# Minibinder variants against a death-on-curing family toxin

The target was a type II toxin-antitoxin system death-on-curing family toxin from Lentilactobacillus.

Target sequence: MKLLNADKMIAINVAIMSENRQKTFIRNLKGLKSIVALPKQSVFGHQMDETLAEQIGMMFIKIINLHPFEDGNKRTAVIAAQIISRLNHMELTFTNQQIRDLALLVAKTDDPYLNYQDVFTQFERHLQLLAK

Starting minibinder, 64 residues: MKSPVELLLEFLVVYAKYIKKKESGSDDDDDDEVEEEFKEIARKIKKSKASEYEKLKREIFGKF

Modelled complex:
Amino acid sequence: MKLLNADKMIAINVAIMSENRQKTFIRNLKGLKSIVALPKQSVFGHQMDETLAEQIGMMFIKIINLHPFEDGNKRTAVIAAQIISRLNHMELTFTNQQIRDLALLVAKTDDPYLNYQDVFTQFERHLQLLAK
Amino acid sequence: MKSPVELLLEFLVVYAKYIKKKESGSDDDDDDEVEEEFKEIARKIKKSKASEYEKLKREIFGKF
């Protein structure tokens, strides 16, 4: 399973902010390190069976909630999810509006009240194999 | 051979290096090194399926 490291996550945000002629700032370095370490934490904690949908969903939630960047965190989460899916020979079938709405739902919901499993299920239902 | 998404990621990483150097005010030999990295990525994209790369880039970053 191919995932993104910190450098690739930063590069995504740089591209997003450059479209708006803005600089990228890492607002929460601890949060960024935590996000890229999630797969290792799961393996160490005996969570060996995490699916691609669960990996993408967790990363998506944490980028939005931990705010690793000063700006563009929701869009970074969306683009990162799309890239990770394709790195694993899958594609997301969300419309742009559907995945933006999911990002807004995550952002509006305080973490203790967010239903993580519902987010994972949305990614599971919208993953399909890349066409040849 | 790298897939369109792998080429896109490679491009993004080089682009981020370029932006960081421009923000720091560096204007020495590092600019030439970054330019050579861009040329290499451009050749890889041209050798691959350039239309699929541009379609992917538009789908991920484009206006929708």

None of these binders was made or tested; their structures and binding effects are all predictions.

## K63->R

Predicted binding to the target, given K63->R, stayed level. In the binder's C-terminal loop, K63 had no stable target contact, whereas arginine lay against target N96 and formed backbone hydrogen bonds to N96 and R100. These added contacts brought no clear benefit, so the starting design remained the reference, the best design so far.

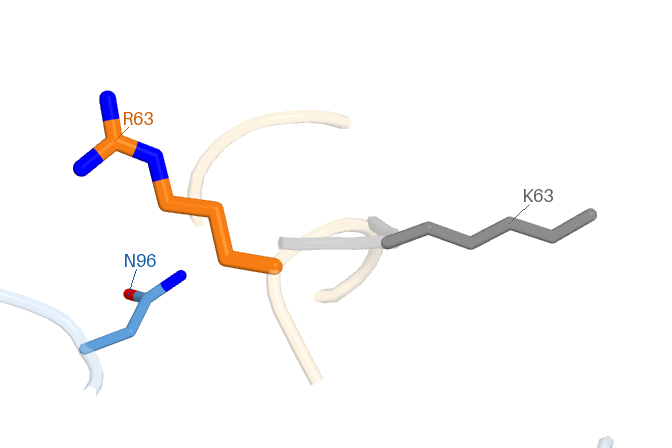
K63->R near target N96, with the old side chain in gray, the new one in orange and the target in blue. Dashes in these pictures mark polar contacts in a single prediction; the text follows the consensus of the predictions, so the two can differ.

## F64->N

When F64->N was introduced, binding was predicted to stay about the same. The binder's terminal phenylalanine only grazed target R100, and the smaller, polar asparagine grazed target N96 instead. Trading one marginal contact for another apparently mattered little, and the mutation was not kept.

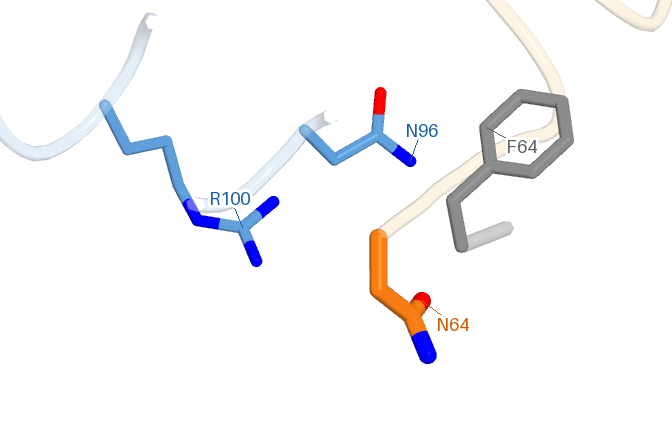
F64->N with target N96 and R100.

## L9->E, Y15->I and E23->G

These mutations severely compromised predicted affinity. All lay in binder helix 1. L9 had nestled among target L4, K8, I83 and L87; glutamate kept K8 and L87 and formed a salt bridge with K8, but lost L4 and I83. Binder Y15 had contacted target V14, A15 and S18, hydrogen bonding to S18, while isoleucine met A11 and V14. Glycine at binder position 23 gave up the contact with target K23.

The helix also seemed to shift: binder L8 and L12 gained contacts while V5 and A16 lost some. A charge in a largely hydrophobic patch was a plausible cost, though no mutation was isolated. The reference was unchanged.

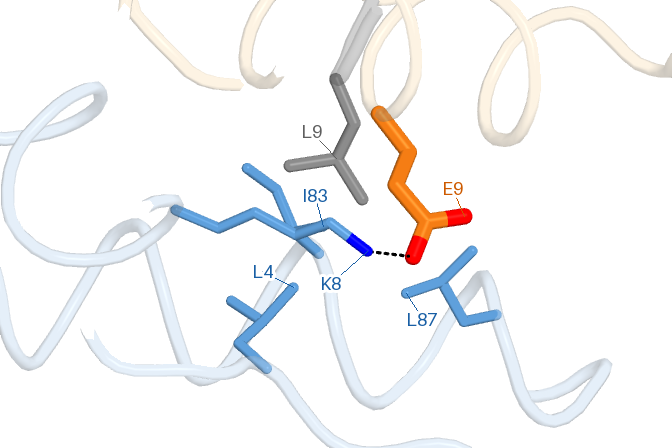
L9->E with target L4, K8, I83 and L87.

## L9->M, L56->Y and F61->N

Modelled binding, given these mutations, dropped sharply, and the variant was discarded. In the reference, binder L9 occupied the patch around target I83 and L87. On binder helix 3, L56 rested against target R86, and F61 covered target A15 and I79 with a backbone hydrogen bond to R75. The variant could not be placed reliably, so its contacts were unknown. Asparagine would offer far less nonpolar surface than phenylalanine, but either of the other changes could have contributed.

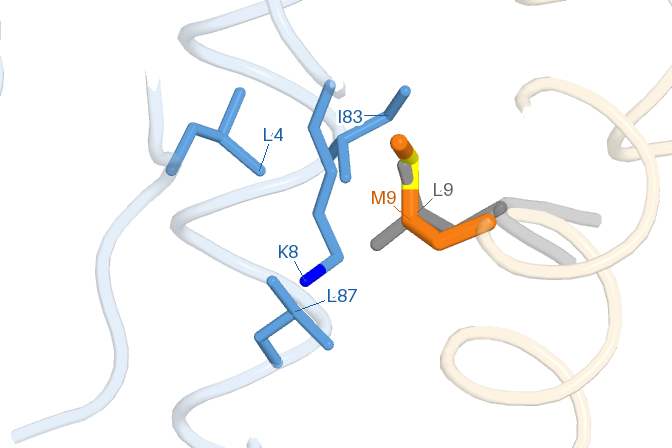
L9->M with target L4, K8, I83 and L87.

## L12->Y

With L12->Y introduced, binding was predicted to weaken. L12, on binder helix 1, lightly touched target A11, I12, A15 and I83. Tyrosine settled against A15 alone; elsewhere, binder V13 gained contact with target K8, and binder F61 lost its backbone hydrogen bond to target R75. The larger ring may have nudged the binder out of its fit. Leucine was retained.

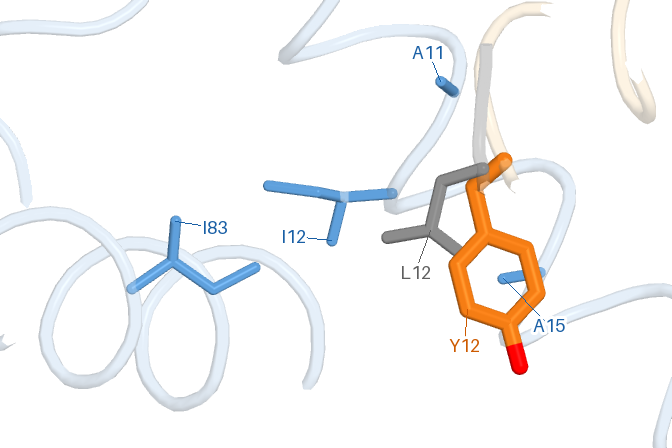
L12->Y with target A11, I12, A15 and I83.

## L12->K

The L12->K mutation greatly compromised predicted affinity and left no dependable model of the complex. The target residues around binder L12 were all nonpolar, so lysine would probably have had to shed water with no opposite charge to compensate. Even a lightly contacting position could evidently be selective. The reference stood.

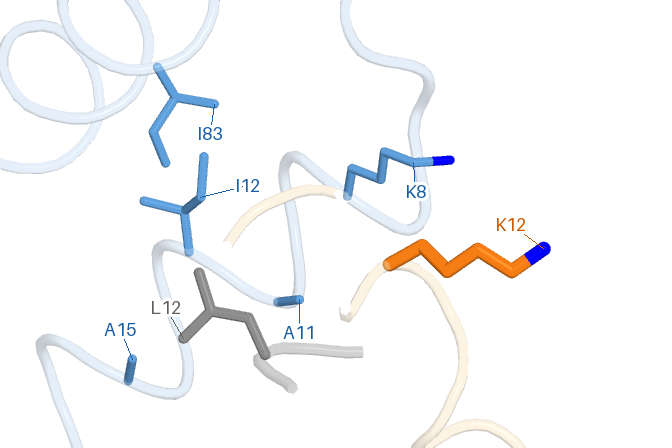
L12->K, overlaid on the reference pose, with target K8, A11, I12, A15 and I83.

## L9->I, L12->R and E23->P

Computed binding, given these helix 1 mutations, fell steeply, and none was kept. No trustworthy pose emerged to show what became of the old contacts. Arginine at binder position 12 likely posed the same charge problem as lysine. In addition, isoleucine changed the shape presented to target I83 and L87, and proline, which lacks a backbone NH, could have distorted the helix near target K23.

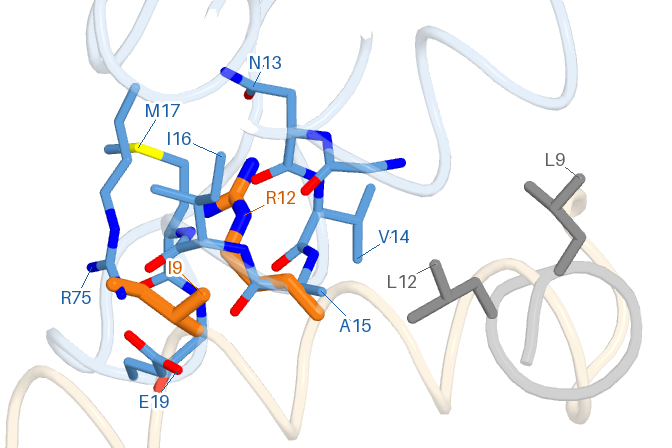
L9->I and L12->R, overlaid on the reference pose, with target residues including I12, A15, I16, E19 and R75.

## Y15->V, F61->K and F64->E

Once these mutations were introduced, binding was expected to be far weaker, and the binder's position became uncertain. The variant removed the rings that had met target V14, A15 and S18 (binder Y15) and target A15 and I79 (binder F61), along with the terminal ring near target R100. Lysine facing nonpolar residues was a likely liability, although its effect was not separated from the others. The reference stayed in place.

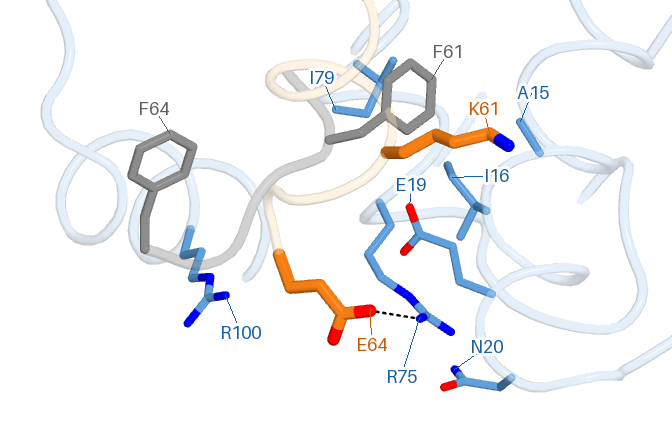
F61->K and F64->E with target residues including A15, E19, R75, I79 and R100.

## F61->Y

The F61->Y mutation compromised predicted affinity and was dropped. On binder helix 3, tyrosine kept the contact with target I79 and reached E19, but lost A15 and the backbone hydrogen bond to R75. New hydrogen bonds, from the backbone of binder G62 to target N96 and from binder K63 to the backbone of target F94, did not make up the difference. As only a hydroxyl had been added, the site appeared to prefer a wholly nonpolar ring.

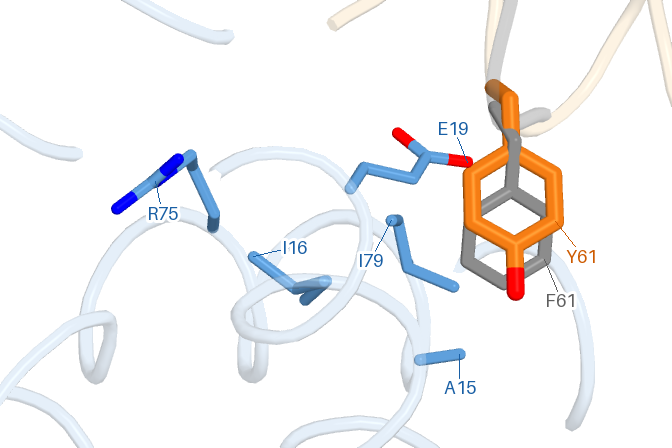
F61->Y with target A15, I16, E19, R75 and I79.

## V5->W, K20->I and L56->D

Predicted binding, given these mutations, dropped heavily, with no reliable placement of the binder. In helix 1, V5 had fitted against target I83, R86 and L87, while K20 only brushed target I10; in helix 3, L56 had leaned on target R86. Tryptophan may have been too bulky for the valine site, and aspartate, despite complementing arginine's charge, would have offered little nonpolar surface. None was carried forward.

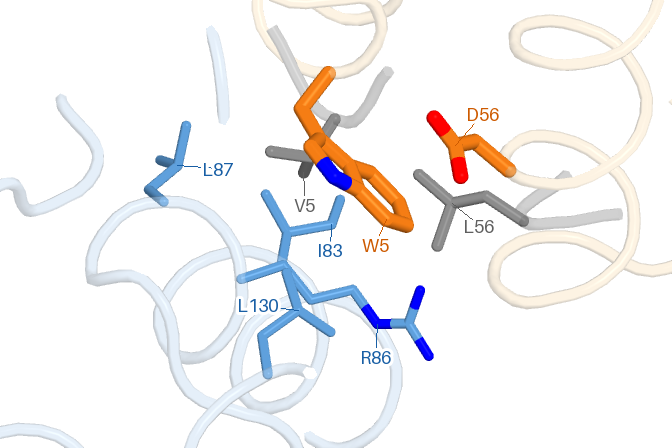
V5->W and L56->D with target I83, R86, L87 and L130.

## Y15->F

When Y15->F was introduced, modelled binding stayed about the same. Phenylalanine on binder helix 1 still lay across target V14, A15 and S18 but could not hydrogen bond to S18. That bond therefore seemed to contribute little, perhaps because water could satisfy the serine equally well. The reference kept tyrosine.

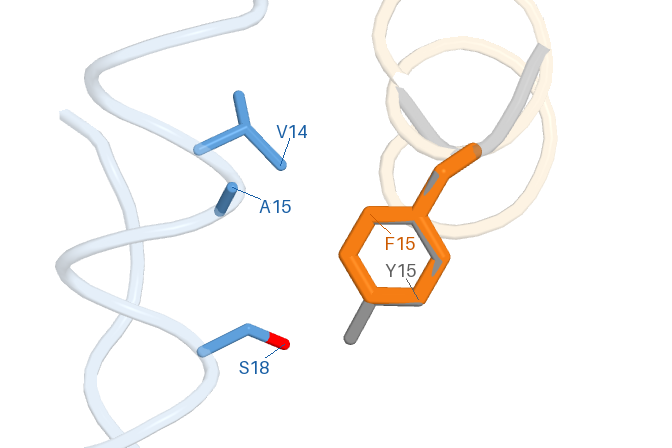
Y15->F with target V14, A15 and S18.

## Y15->V, E59->M and F64->P

These mutations reduced predicted affinity and were not adopted. Valine at binder position 15 held none of tyrosine's target contacts. On helix 3, methionine replaced the salt bridge between binder E59 and target R86 with a glancing touch, and the terminal proline lost the faint contact with target R100. Any of these losses could have contributed.

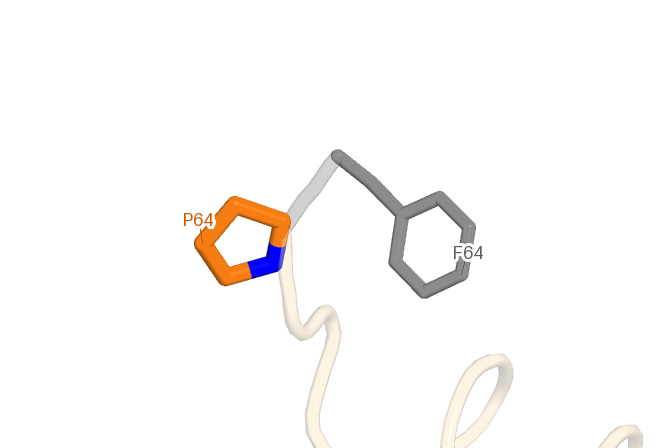
F64->P, with the old binder overlaid on the new pose and no target residue close enough to draw.

## Y15->H

Predicted binding, given Y15->H, rose, and this variant became the reference. Histidine on binder helix 1 only skimmed target V14, A15 and S18, where tyrosine had sat closely and made a hydrogen bond. The contacts thus did not explain the gain. A smaller, polar ring may simply have suited this spot better than tyrosine or phenylalanine.

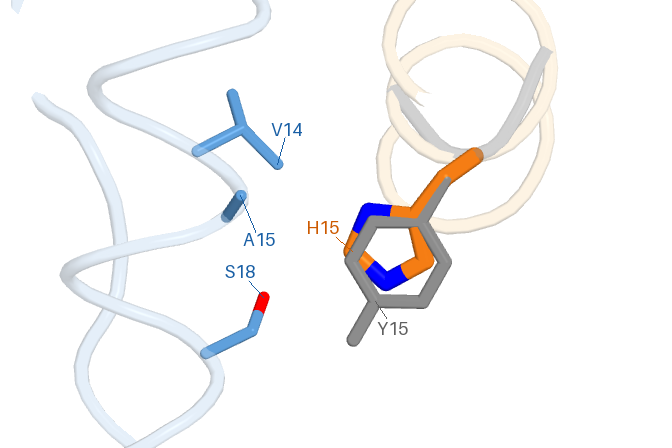
Y15->H with target V14, A15 and S18.

## M1->S, I19->V and A50->P

With these mutations added to the H15 reference, binding was predicted to improve, and all three were carried forward. Valine at position 19 of binder helix 1 preserved isoleucine's contact with target V14 using a smaller hydrophobic side chain. Binder positions 1, at the N-terminus, and 50, in helix 3, had no lasting target contact before or after. The contacts gave no reason for the improvement, and no single mutation could be credited.

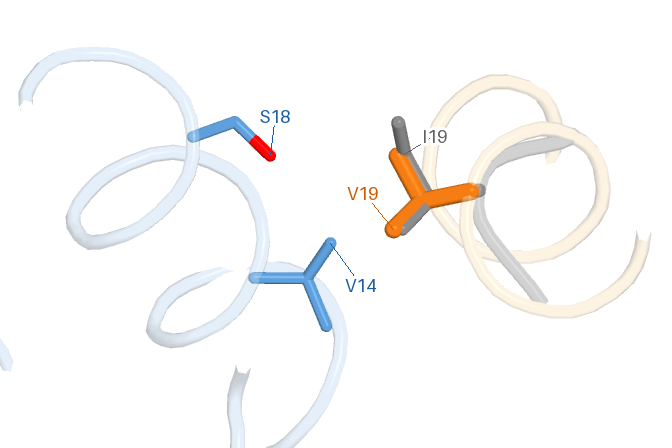
I19->V with target V14 and S18.

## E59->D

The E59->D mutation spared predicted affinity. Aspartate on binder helix 3 maintained the salt bridge with target R86 despite being a methylene shorter, possibly because the flexible arginine could adjust. With no clear gain, the reference kept glutamate.

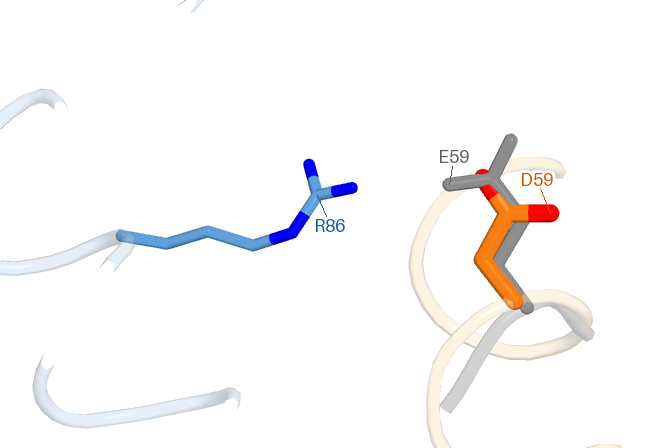
E59->D with target R86.

## L9->H, A16->I and F64->I

Computed binding, given these mutations, dropped far below the reference, and no credible pose was found. In the reference, binder L9 still filled its largely hydrophobic site, A16 on helix 1 sat against target A11 and V14, and the terminal F64 now rested on target R75, V78 and R100. Histidine may have been too polar, isoleucine too large for the alanine site, or the terminal ring missed. The variant was set aside.

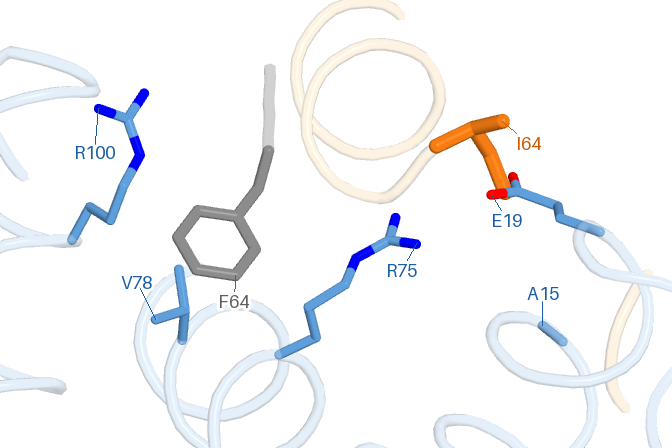
F64->I, overlaid on the reference pose, with target A15, E19, R75, V78 and R100.

## V34->I

When V34->I was introduced, binding was expected to remain about the same. Neither side chain, on binder helix 2, made persistent contact with the target, consistent with a conservative change outside the interface. It was not kept.

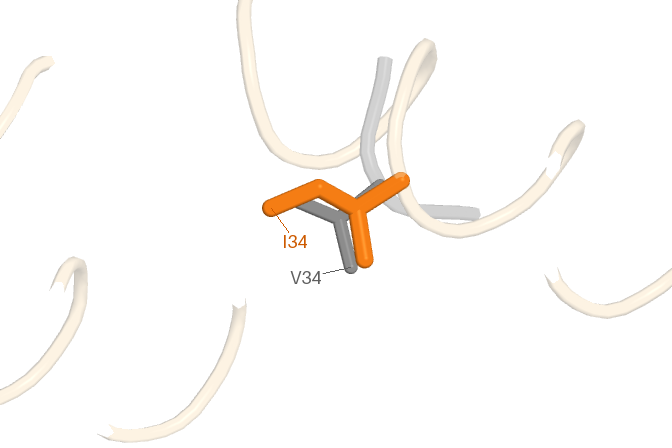
V34->I, with no target residue close enough to draw.

## K63->R on the updated reference

The K63->R mutation again left predicted affinity about level. This time both lysine and arginine in the binder's terminal loop only brushed target N96. The swap preserved the charge and added no contact, and the reference was retained.

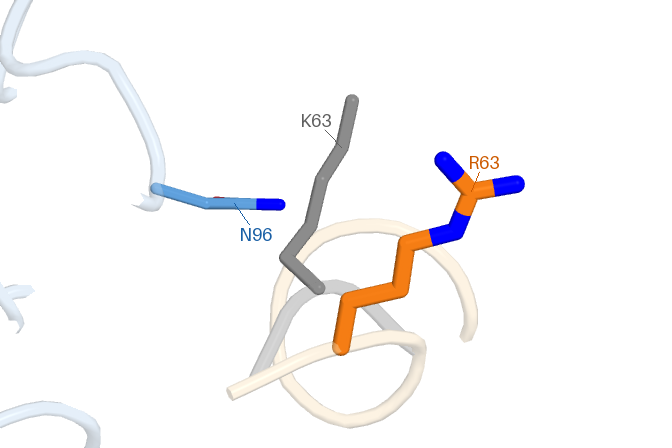
K63->R with target N96.

## Final design

The best design carried M1->S, Y15->H, I19->V and A50->P. It was predicted to bind far better than the start, and its interface was modelled with confidence.

Final sequence: SKSPVELLLEFLVVHAKYVKKKESGSDDDDDDEVEEEFKEIARKIKKSKPSEYEKLKREIFGKF

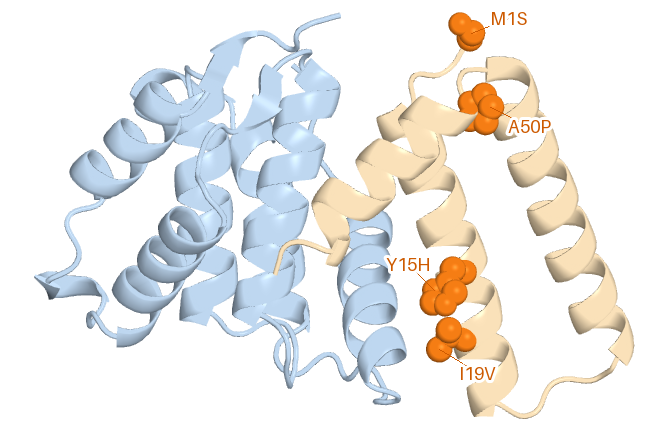
The final complex, with the target in pale blue, the binder in pale orange and side chains that differ from the start as orange spheres.

## What the predictions favored

The predictions favored a largely hydrophobic face built from binder helices 1 and 3. On helix 1, aliphatic V5 and L9 covered the target's I83 and L87 patch, small A16 met target A11 and V14, and V19 also met V14. On helix 3, I60 and F61 engaged target I79, with phenylalanine preferred to tyrosine, while L56 and an acidic residue at 59, either glutamate or aspartate, held target R86. Binder E6 paired with target K2, binder E23 lay against target K23, and binder F64 ended up against target R75, V78 and R100. Many of these positions were never varied alone, so their needs were inferred mainly from contacts.

Single mutations favored leucine at binder position 12 and histidine at 15, and argued against lysine or tyrosine at 12. Combined mutations suggested, less directly, avoiding replacement of L9, polar or charged residues at 61, and extra bulk at 5 or 16. Preserving the nonpolar fit appeared to matter more for predicted binding than adding hydrogen bonds or salt bridges.